# Editing a minibinder against a bacterial gamma carbonic anhydrase family protein

A methionine sits in a loop of the target, its long, flexible side chain next to a glycine that has none. The target is a bacterial protein of the gamma carbonic anhydrase family, and the binder is a helical miniprotein of 68 residues. All structures and binding effects described here are computed, and none has been tested by experiment.

Target sequence: MVQRGDSRDVHYIKIGNKVNIQDGAVIHATYKKFPINIGNNVSIGHNAIVHGCTVHDNVLIGMGAIVMDDCVVESNTIIAAGAVVTQGTRVETGTIYAGIPARKVKDISQELISGEIERIANNYIKYSGWYKEKD

Starting binder sequence: RLSRREILAELFVQARVLFDDEDGEATREDLLRYISSPAFRELESFLRRVGGEEGEAAIAEFEALARR

In silico complex, binder last:
């Protein structure tokens, strides 16, 4: 679901293919200073804020995360839920960033990238397995 | 508007993302590590501010499941 940030304030936003924007998320450029560039296969979680930054391909931005102006989120990365990627941060390809302020916490596996990108398709199976086996 | 089930699903995803060291599903140990982590505390604070009763319920249910 796409959060509407109000069209009047958006002067430059580019968004690639297979971009999923959940309810409550806000995508906003800083007029004439920090445009938005979002690549392909990007998921932006509920109530996340993506502001004046570049997000490359195959990225998951977690629920409630904030990516601030002049950030570059490289391909194949995960921004953990609730993390704050402070202004000017470069999120290194192939990594997971978490916390406030966000920092690298580990390298990311191919299985994790694939699972999160197709989360909706796999949610039912993965979560049901956890419930059943862990009860 | 976030439902309790949507919030729970994201909490399980976060536990897997941050603490799953193997291909597969997160273990109870991974869930316990997550709820003790700064990352969980940060998301919990967010959910308590904006999630209302659904946020509170999801957090409580997740913690209970982790401790089973």
């Amino acid at each position: 679901m796409v959060q509407r940030g109000d069209s009047r304030d958006v002067h430059y936003i580019k968004i690639g293919n297979k971009v999923n924007i959940q309810d409550g998320a806000v995508i906003h450029a800083t007029y004439k200073k920090f445009p938005i560039n979002i690549g392909n296969n990007v998921s932006i979680g509920h109530n996340a804020i993506v502001h004046g930054c570049t997000v490359h391909d195959n990225v998951l931005i977690g629920m409630g995360a904030i990516v601030m102006d002049d950030c570059v989120v490289e391909s194949n990365t995960i921004i953990a839920a609730g993390a704050v990627v402070t202004q000017g941060t470069r999120v290194e390809t192939g990594t997971i960033y978490a916390g406030i302020p966000a920092r690298k916490v580990k390298d990311i596996s191919q299985e994790l990238i694939s699972g999160e990108i197709e989360r909706i398709a796999n949610n039912y199976i993965k979560y049901s397995g956890w419930y059943k086996e862990k009860d | 508007r976030l439902s309790r089930r949507e919030i729970l699903a994201e909490l399980f995803v976060q536990a897997r993302v941050l603490f799953d060291d193997e291909d597969g599903e997160a273990t109870r140990e991974d869930l316990l590590r997550y709820i003790s982590s700064p990352a969980f505390r940060e998301l919990e604070s967010f959910l308590r501010r904006v999630g209302g009763e659904e946020g509170e319920a999801a957090i409580a249910e997740f913690e209970a499941l982790a401790r089973r």

Each design is made from the incumbent, the best variant so far, and ranked against it. Edited residues always belong to the binder.

## Design 1: V17→L

What does a slightly longer hydrophobic side chain, V17→L, do in helix 1?

Result: Predicted binding is about the same, and the start remains the incumbent. Neither version can be placed reliably on the target, so there are no contacts to compare.

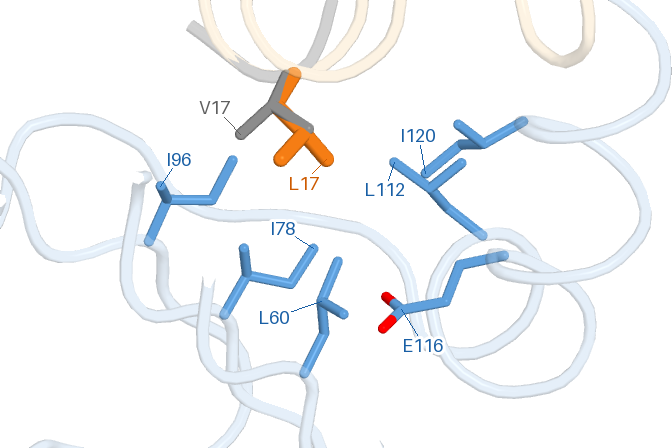
V17→L with target I78, I96 and E116, showing the old side chain in gray, the new in orange and target residues in blue. The close-ups each come from a single predicted structure, whose polar contacts are dashed; a bond that most other predictions lack is treated as absent in the text.

## Design 2: F12→V

Can helix 1 trade an aromatic ring for a small branched side chain through F12→V?

Result: The edit is expected to reduce affinity and is dropped. With no dependable binding position, contacts cannot explain the loss.

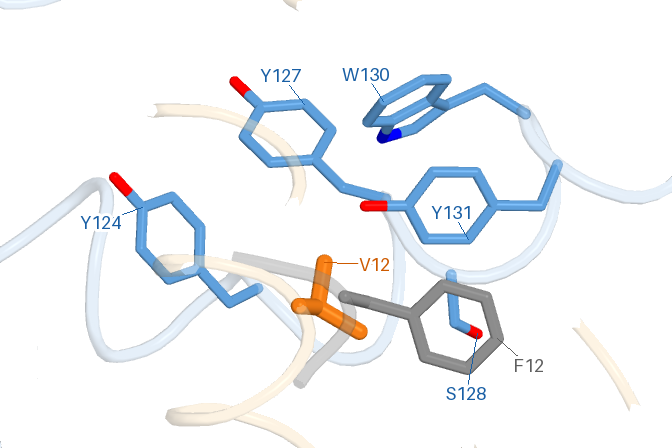
F12→V with target Y127, W130 and Y131.

## Design 3: E25→D

Does it matter if E25→D shortens an acidic loop residue?

Result: The edit is predicted to be harmless but brings no gain, so it is left out. The charge is preserved, and the binder's placement stays uncertain.

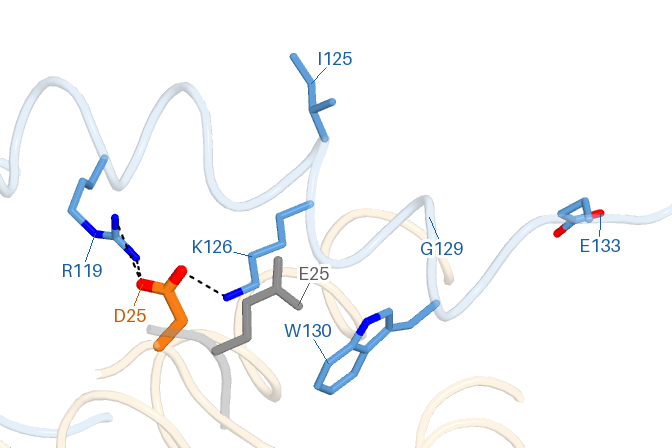
E25→D with target R119, K126 and W130.

## Design 4: E10→L

What happens when E10→L replaces a charge on helix 1 with hydrocarbon?

Result: Predicted affinity is lower, and E10 stays. Neither model settles on a binding arrangement, leaving the cause open.

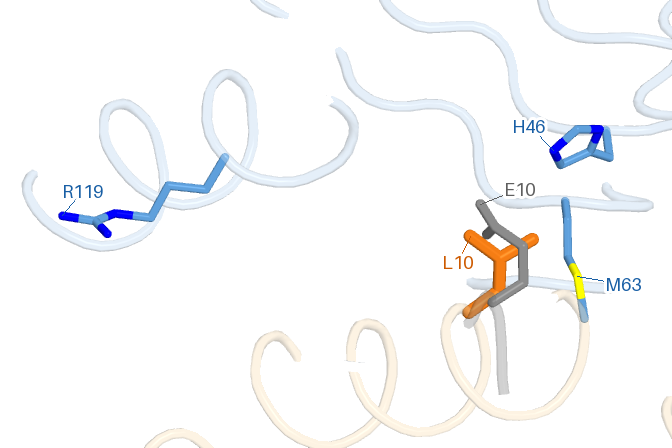
E10→L with target H46, M63 and R119.

## Design 5: Q14→W

How does helix 1 fare when Q14→W puts a broad ring in place of an amide?

Result: This design is expected to be a weaker binder and is set aside. Tryptophan changes both bulk and hydrogen bonding, but the models are too uncertain to implicate either.

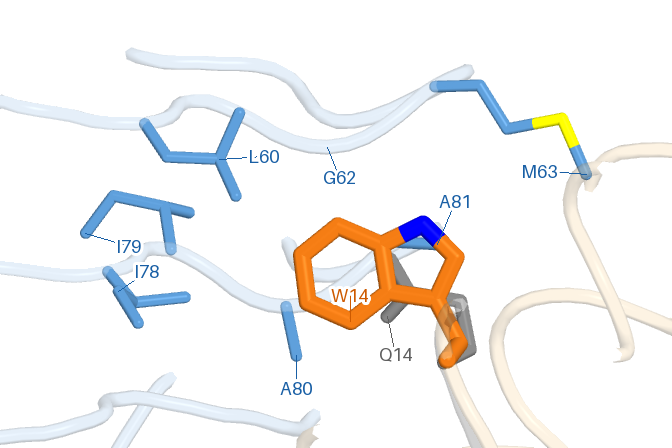
Q14→W with target M63, I78, A80 and A81.

## Design 6: D23→N

What follows when D23→N removes a loop charge while keeping nearly the same shape?

Result: Predicted affinity is essentially unchanged, and the incumbent stands. The binder still lacks a well-defined place on the target.

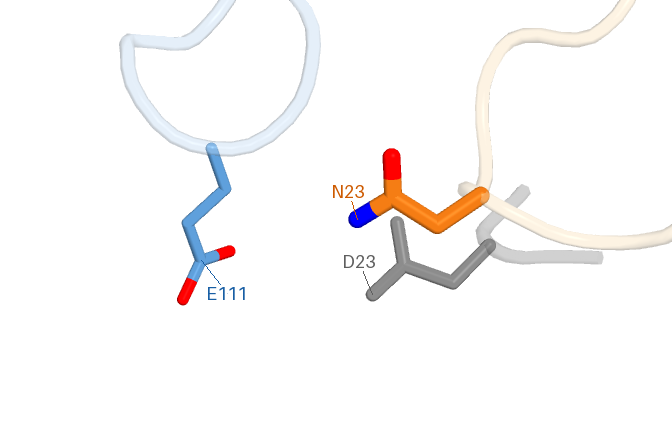
D23→N with target E111.

## Design 7: V13→Y and F19→Y

How do two tyrosines on helix 1, V13→Y and F19→Y, affect the design?

Result: The pair is predicted to be harmful, and neither is kept. No trustworthy contacts are available, and the two effects cannot be separated.

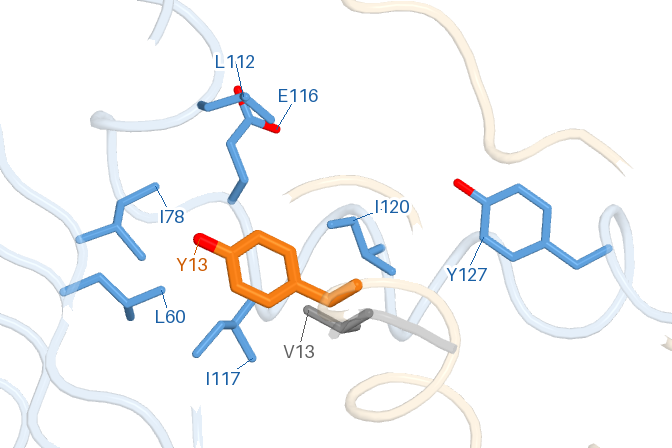
V13→Y with target L60, I78, E116 and I120.

## Design 8: L43→F

What does an aromatic ring on helix 3, from L43→F, change?

Result: Predicted binding is stronger, and this design becomes the incumbent. The previously unsettled binder now takes a defined position, with its F43 against target M63, A81 and G82. Alanine and glycine leave backbone accessible, so a flat ring may cover this patch better than leucine while also resting against the methionine.

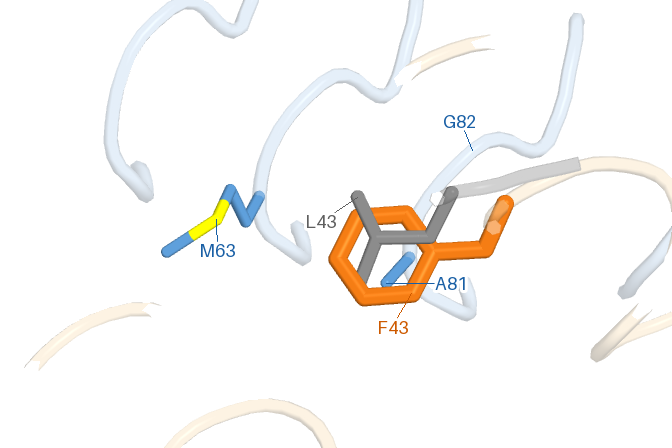
L43→F with target M63, A81 and G82.

## Design 9: L18→Y

What if a leucine on helix 1 turns aromatic through L18→Y?

Result: Predicted affinity is far lower, so L18 stays. In the incumbent, L18 has a backbone hydrogen bond to target K106; with tyrosine, the binder's placement becomes uncertain again. Tyrosine has the same backbone, which suggests that its larger, hydroxyl-bearing side chain fits poorly beside the target's strands.

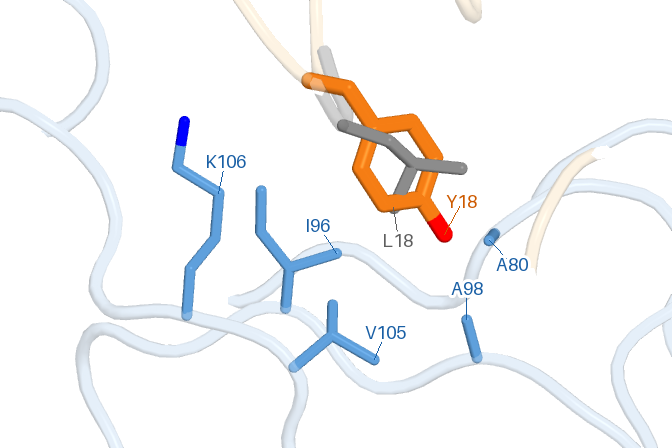
L18→Y with target I96, A98, V105 and K106.

## Design 10: F12→R

How does a positive charge on helix 1, introduced by F12→R, compare with the ring?

Result: Predicted binding hardly changes, and F12 is retained. The phenylalanine has no consistent target partner at this stage, whereas arginine lies against target Y127, and binder V17 gains contact with target I120. The arginine also approaches target K134, so repulsion may offset the added packing.

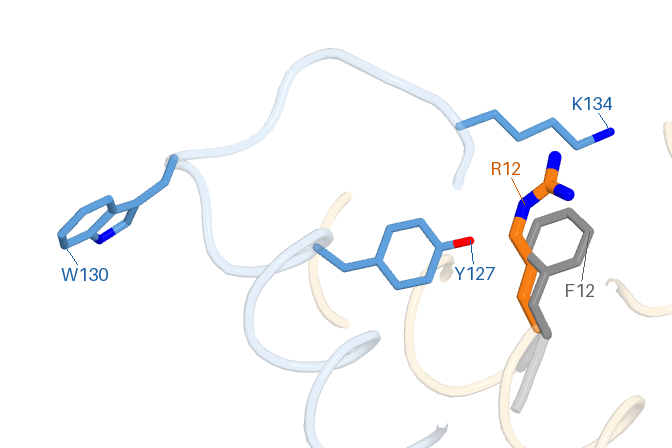
F12→R with target Y127, W130 and K134.

## Design 11: E42→A

What comes of trimming a helix 3 glutamate to a methyl group with E42→A?

Result: The edit is expected to enhance affinity greatly and joins F43 in the incumbent. Both residues rest against target G99 and I100. Elsewhere, binder E10 loses its hydrogen bond to the backbone of target M63 and its contact with target A81, while binder Q14 parts from target A80.

These contacts alone do not explain the gain. Plausibly, alanine suits a close, nonpolar patch where glutamate would have to shed water without a compensating charge.

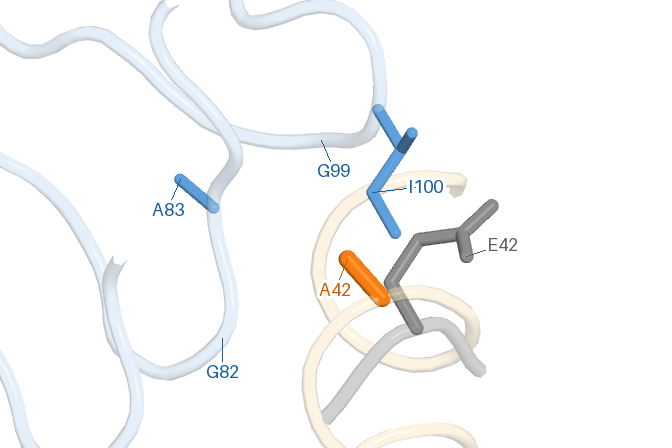
E42→A with target G82, A83, G99 and I100.

## Design 12: A42→H

How does the same position respond to a polar ring, A42→H?

Result: This design is expected to be a much weaker binder, and A42 stays. Histidine still meets target G99 and I100. Binder E10 and Q14 even regain contact with target A81 and A80, respectively, and binder L18 gains a backbone hydrogen bond to target K106. Since glutamate and histidine both trail alanine, a small nonpolar side chain here seems to matter more than those contacts.

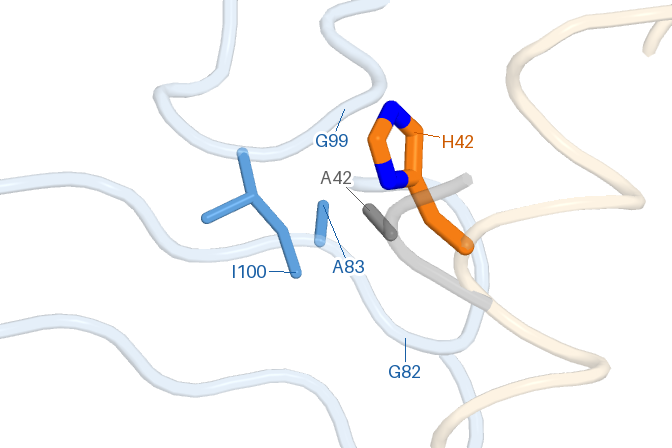
A42→H with target G82, A83, G99 and I100.

## Design 13: F46→I and V50→E

What happens when helix 3 loses a ring through F46→I and gains a charge through V50→E?

Result: Predicted binding is far weaker, and both edits are discarded. Binder F46 covers target N47, M63 and G64, while isoleucine keeps G64 and picks up G82 but loses the other two. Binder position 50 only grazes target N47 either way. The missing ring is a likely cause, though the new charge may contribute.

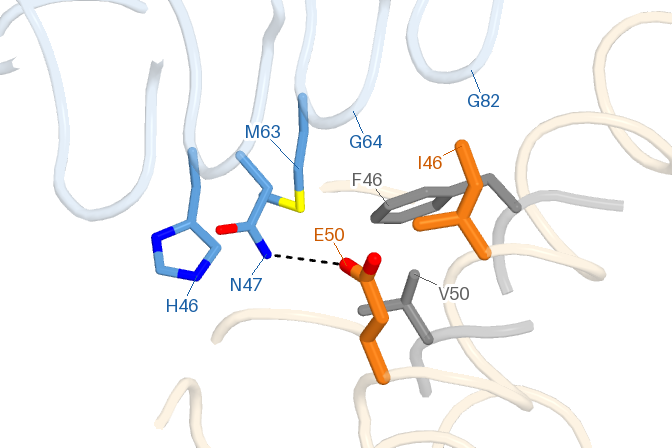
F46→I and V50→E with target N47, M63, G64 and G82.

## Design 14: V17→L and E22→D

How does V17→L behave in the present incumbent, paired with the loop edit E22→D?

Result: Together they are predicted to be helpful, and both enter the incumbent. Binder L17 keeps valine's backbone hydrogen bond to target K106 and adds packing against target I78 and E116. Binder L18 also reaches target I96, while position 22 has no lasting target contact before or after.

Leucine's longer reach may account for the gain, but the pair leaves that unproven. V17→L alone makes little predicted difference in the starting design, so its value may depend on the surrounding interface.

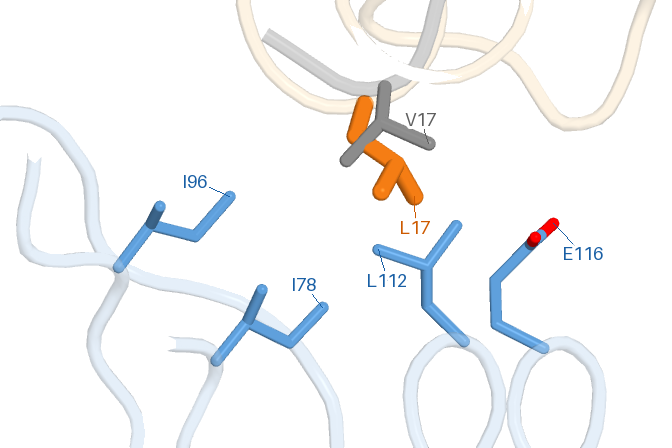
V17→L with target I78, I96, L112 and E116.

## Design 15: L2→A and F19→D

What is the effect of shrinking a loop residue with L2→A while making helix 1 more acidic with F19→D?

Result: The combination is expected to reduce affinity, so the incumbent holds. Alanine gives up leucine's contacts with target H46 and M63. Binder D19 forms a backbone hydrogen bond to target K106, which F19 only brushes, and binder A42 gains contact with target G82. The loss at position 2 may outweigh these additions, although neither edit is tested alone.

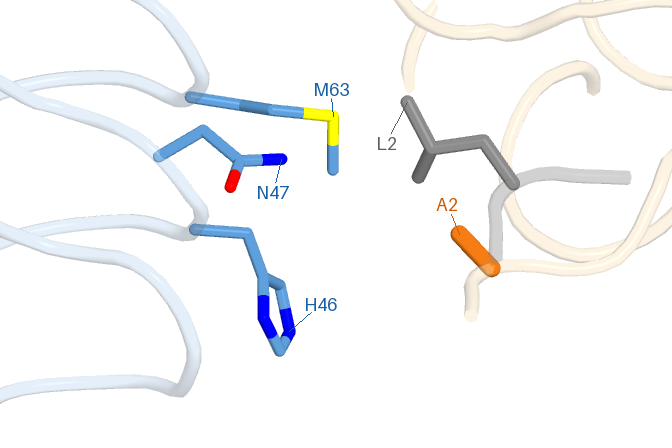
L2→A with target H46, N47 and M63.

## Design 16: L2→F

Does a larger hydrophobic residue in that loop, L2→F, make a difference?

Result: Predicted affinity is about level, and L2 remains. Phenylalanine preserves the contacts with target H46 and M63 and adds N47. Leucine apparently already covers the useful part of this patch.

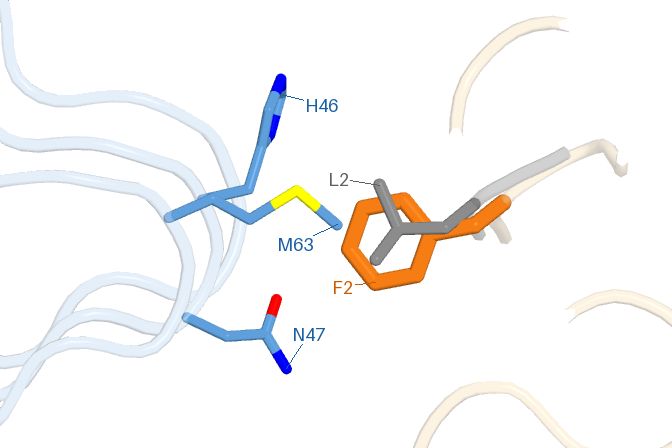
L2→F with target H46, N47 and M63.

## Design 17: L2→H

What about a more polar ring at that position, L2→H?

Result: Predicted binding is weaker, and the edit is rejected. Histidine keeps leucine's contact with target H46 but loses M63. Read alongside the alanine and phenylalanine variants, this suggests that position 2 needs enough hydrophobic bulk to engage the methionine.

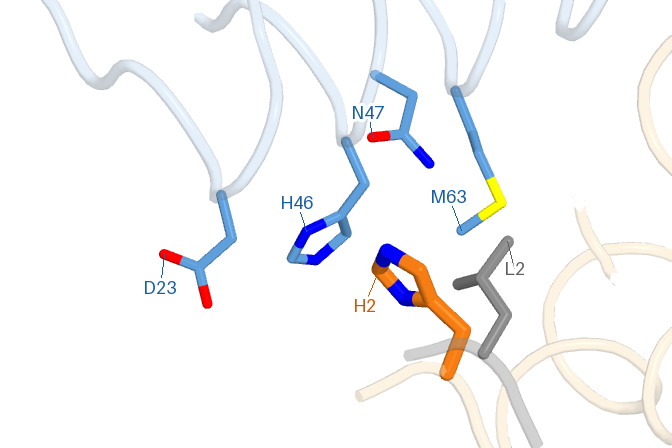
L2→H with target D23, H46, N47 and M63.

## The final design: V17→L, E22→D, E42→A and L43→F

Design 14 is the best overall. Its predicted binding is far stronger than the start's, and its interface is modeled with confidence.

Final binder sequence: RLSRREILAELFVQARLLFDDDDGEATREDLLRYISSPAFRAFESFLRRVGGEEGEAAIAEFEALARR

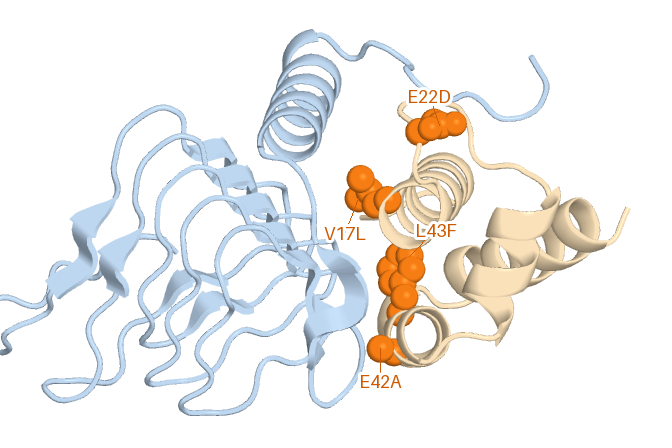
The final complex, with the target in pale blue, the binder in pale orange and the side chains that differ from the start as orange spheres.

## What this target wants from a binder

The predictions favor hydrophobic cover around target M63. Binder F43 spans that methionine and target A81 and G82, while binder F46 covers it along with target N47 and G64. Leucine or phenylalanine at binder position 2 meets both M63 and target H46. At binder position 42, facing target G99 and I100, small, nonpolar alanine is strongly favored.

Along the target's strands, the favored design has leucines at 17 and 18 against target I78 and I96, with backbone hydrogen bonds from binder L17 and D20 to target K106. Binder L8 and F12 rest on target Y131, and binder E10 on target M63. Binder Q14 hydrogen-bonds to the backbone of target A81, and binder R16 forms a salt bridge with target E116. Binder R5 and R16 also lie near the like charges of target K132 and R119, respectively, a possible cost these designs leave untested.

The predictions argue against glutamate or histidine at binder position 42, tyrosine at 18 and histidine at 2. They also disfavor F46→I with V50→E, and L2→A with F19→D. The edits F12→V, E10→L, Q14→W and V13→Y with F19→Y lower predicted affinity too, though that evidence comes only from binders whose placement is uncertain.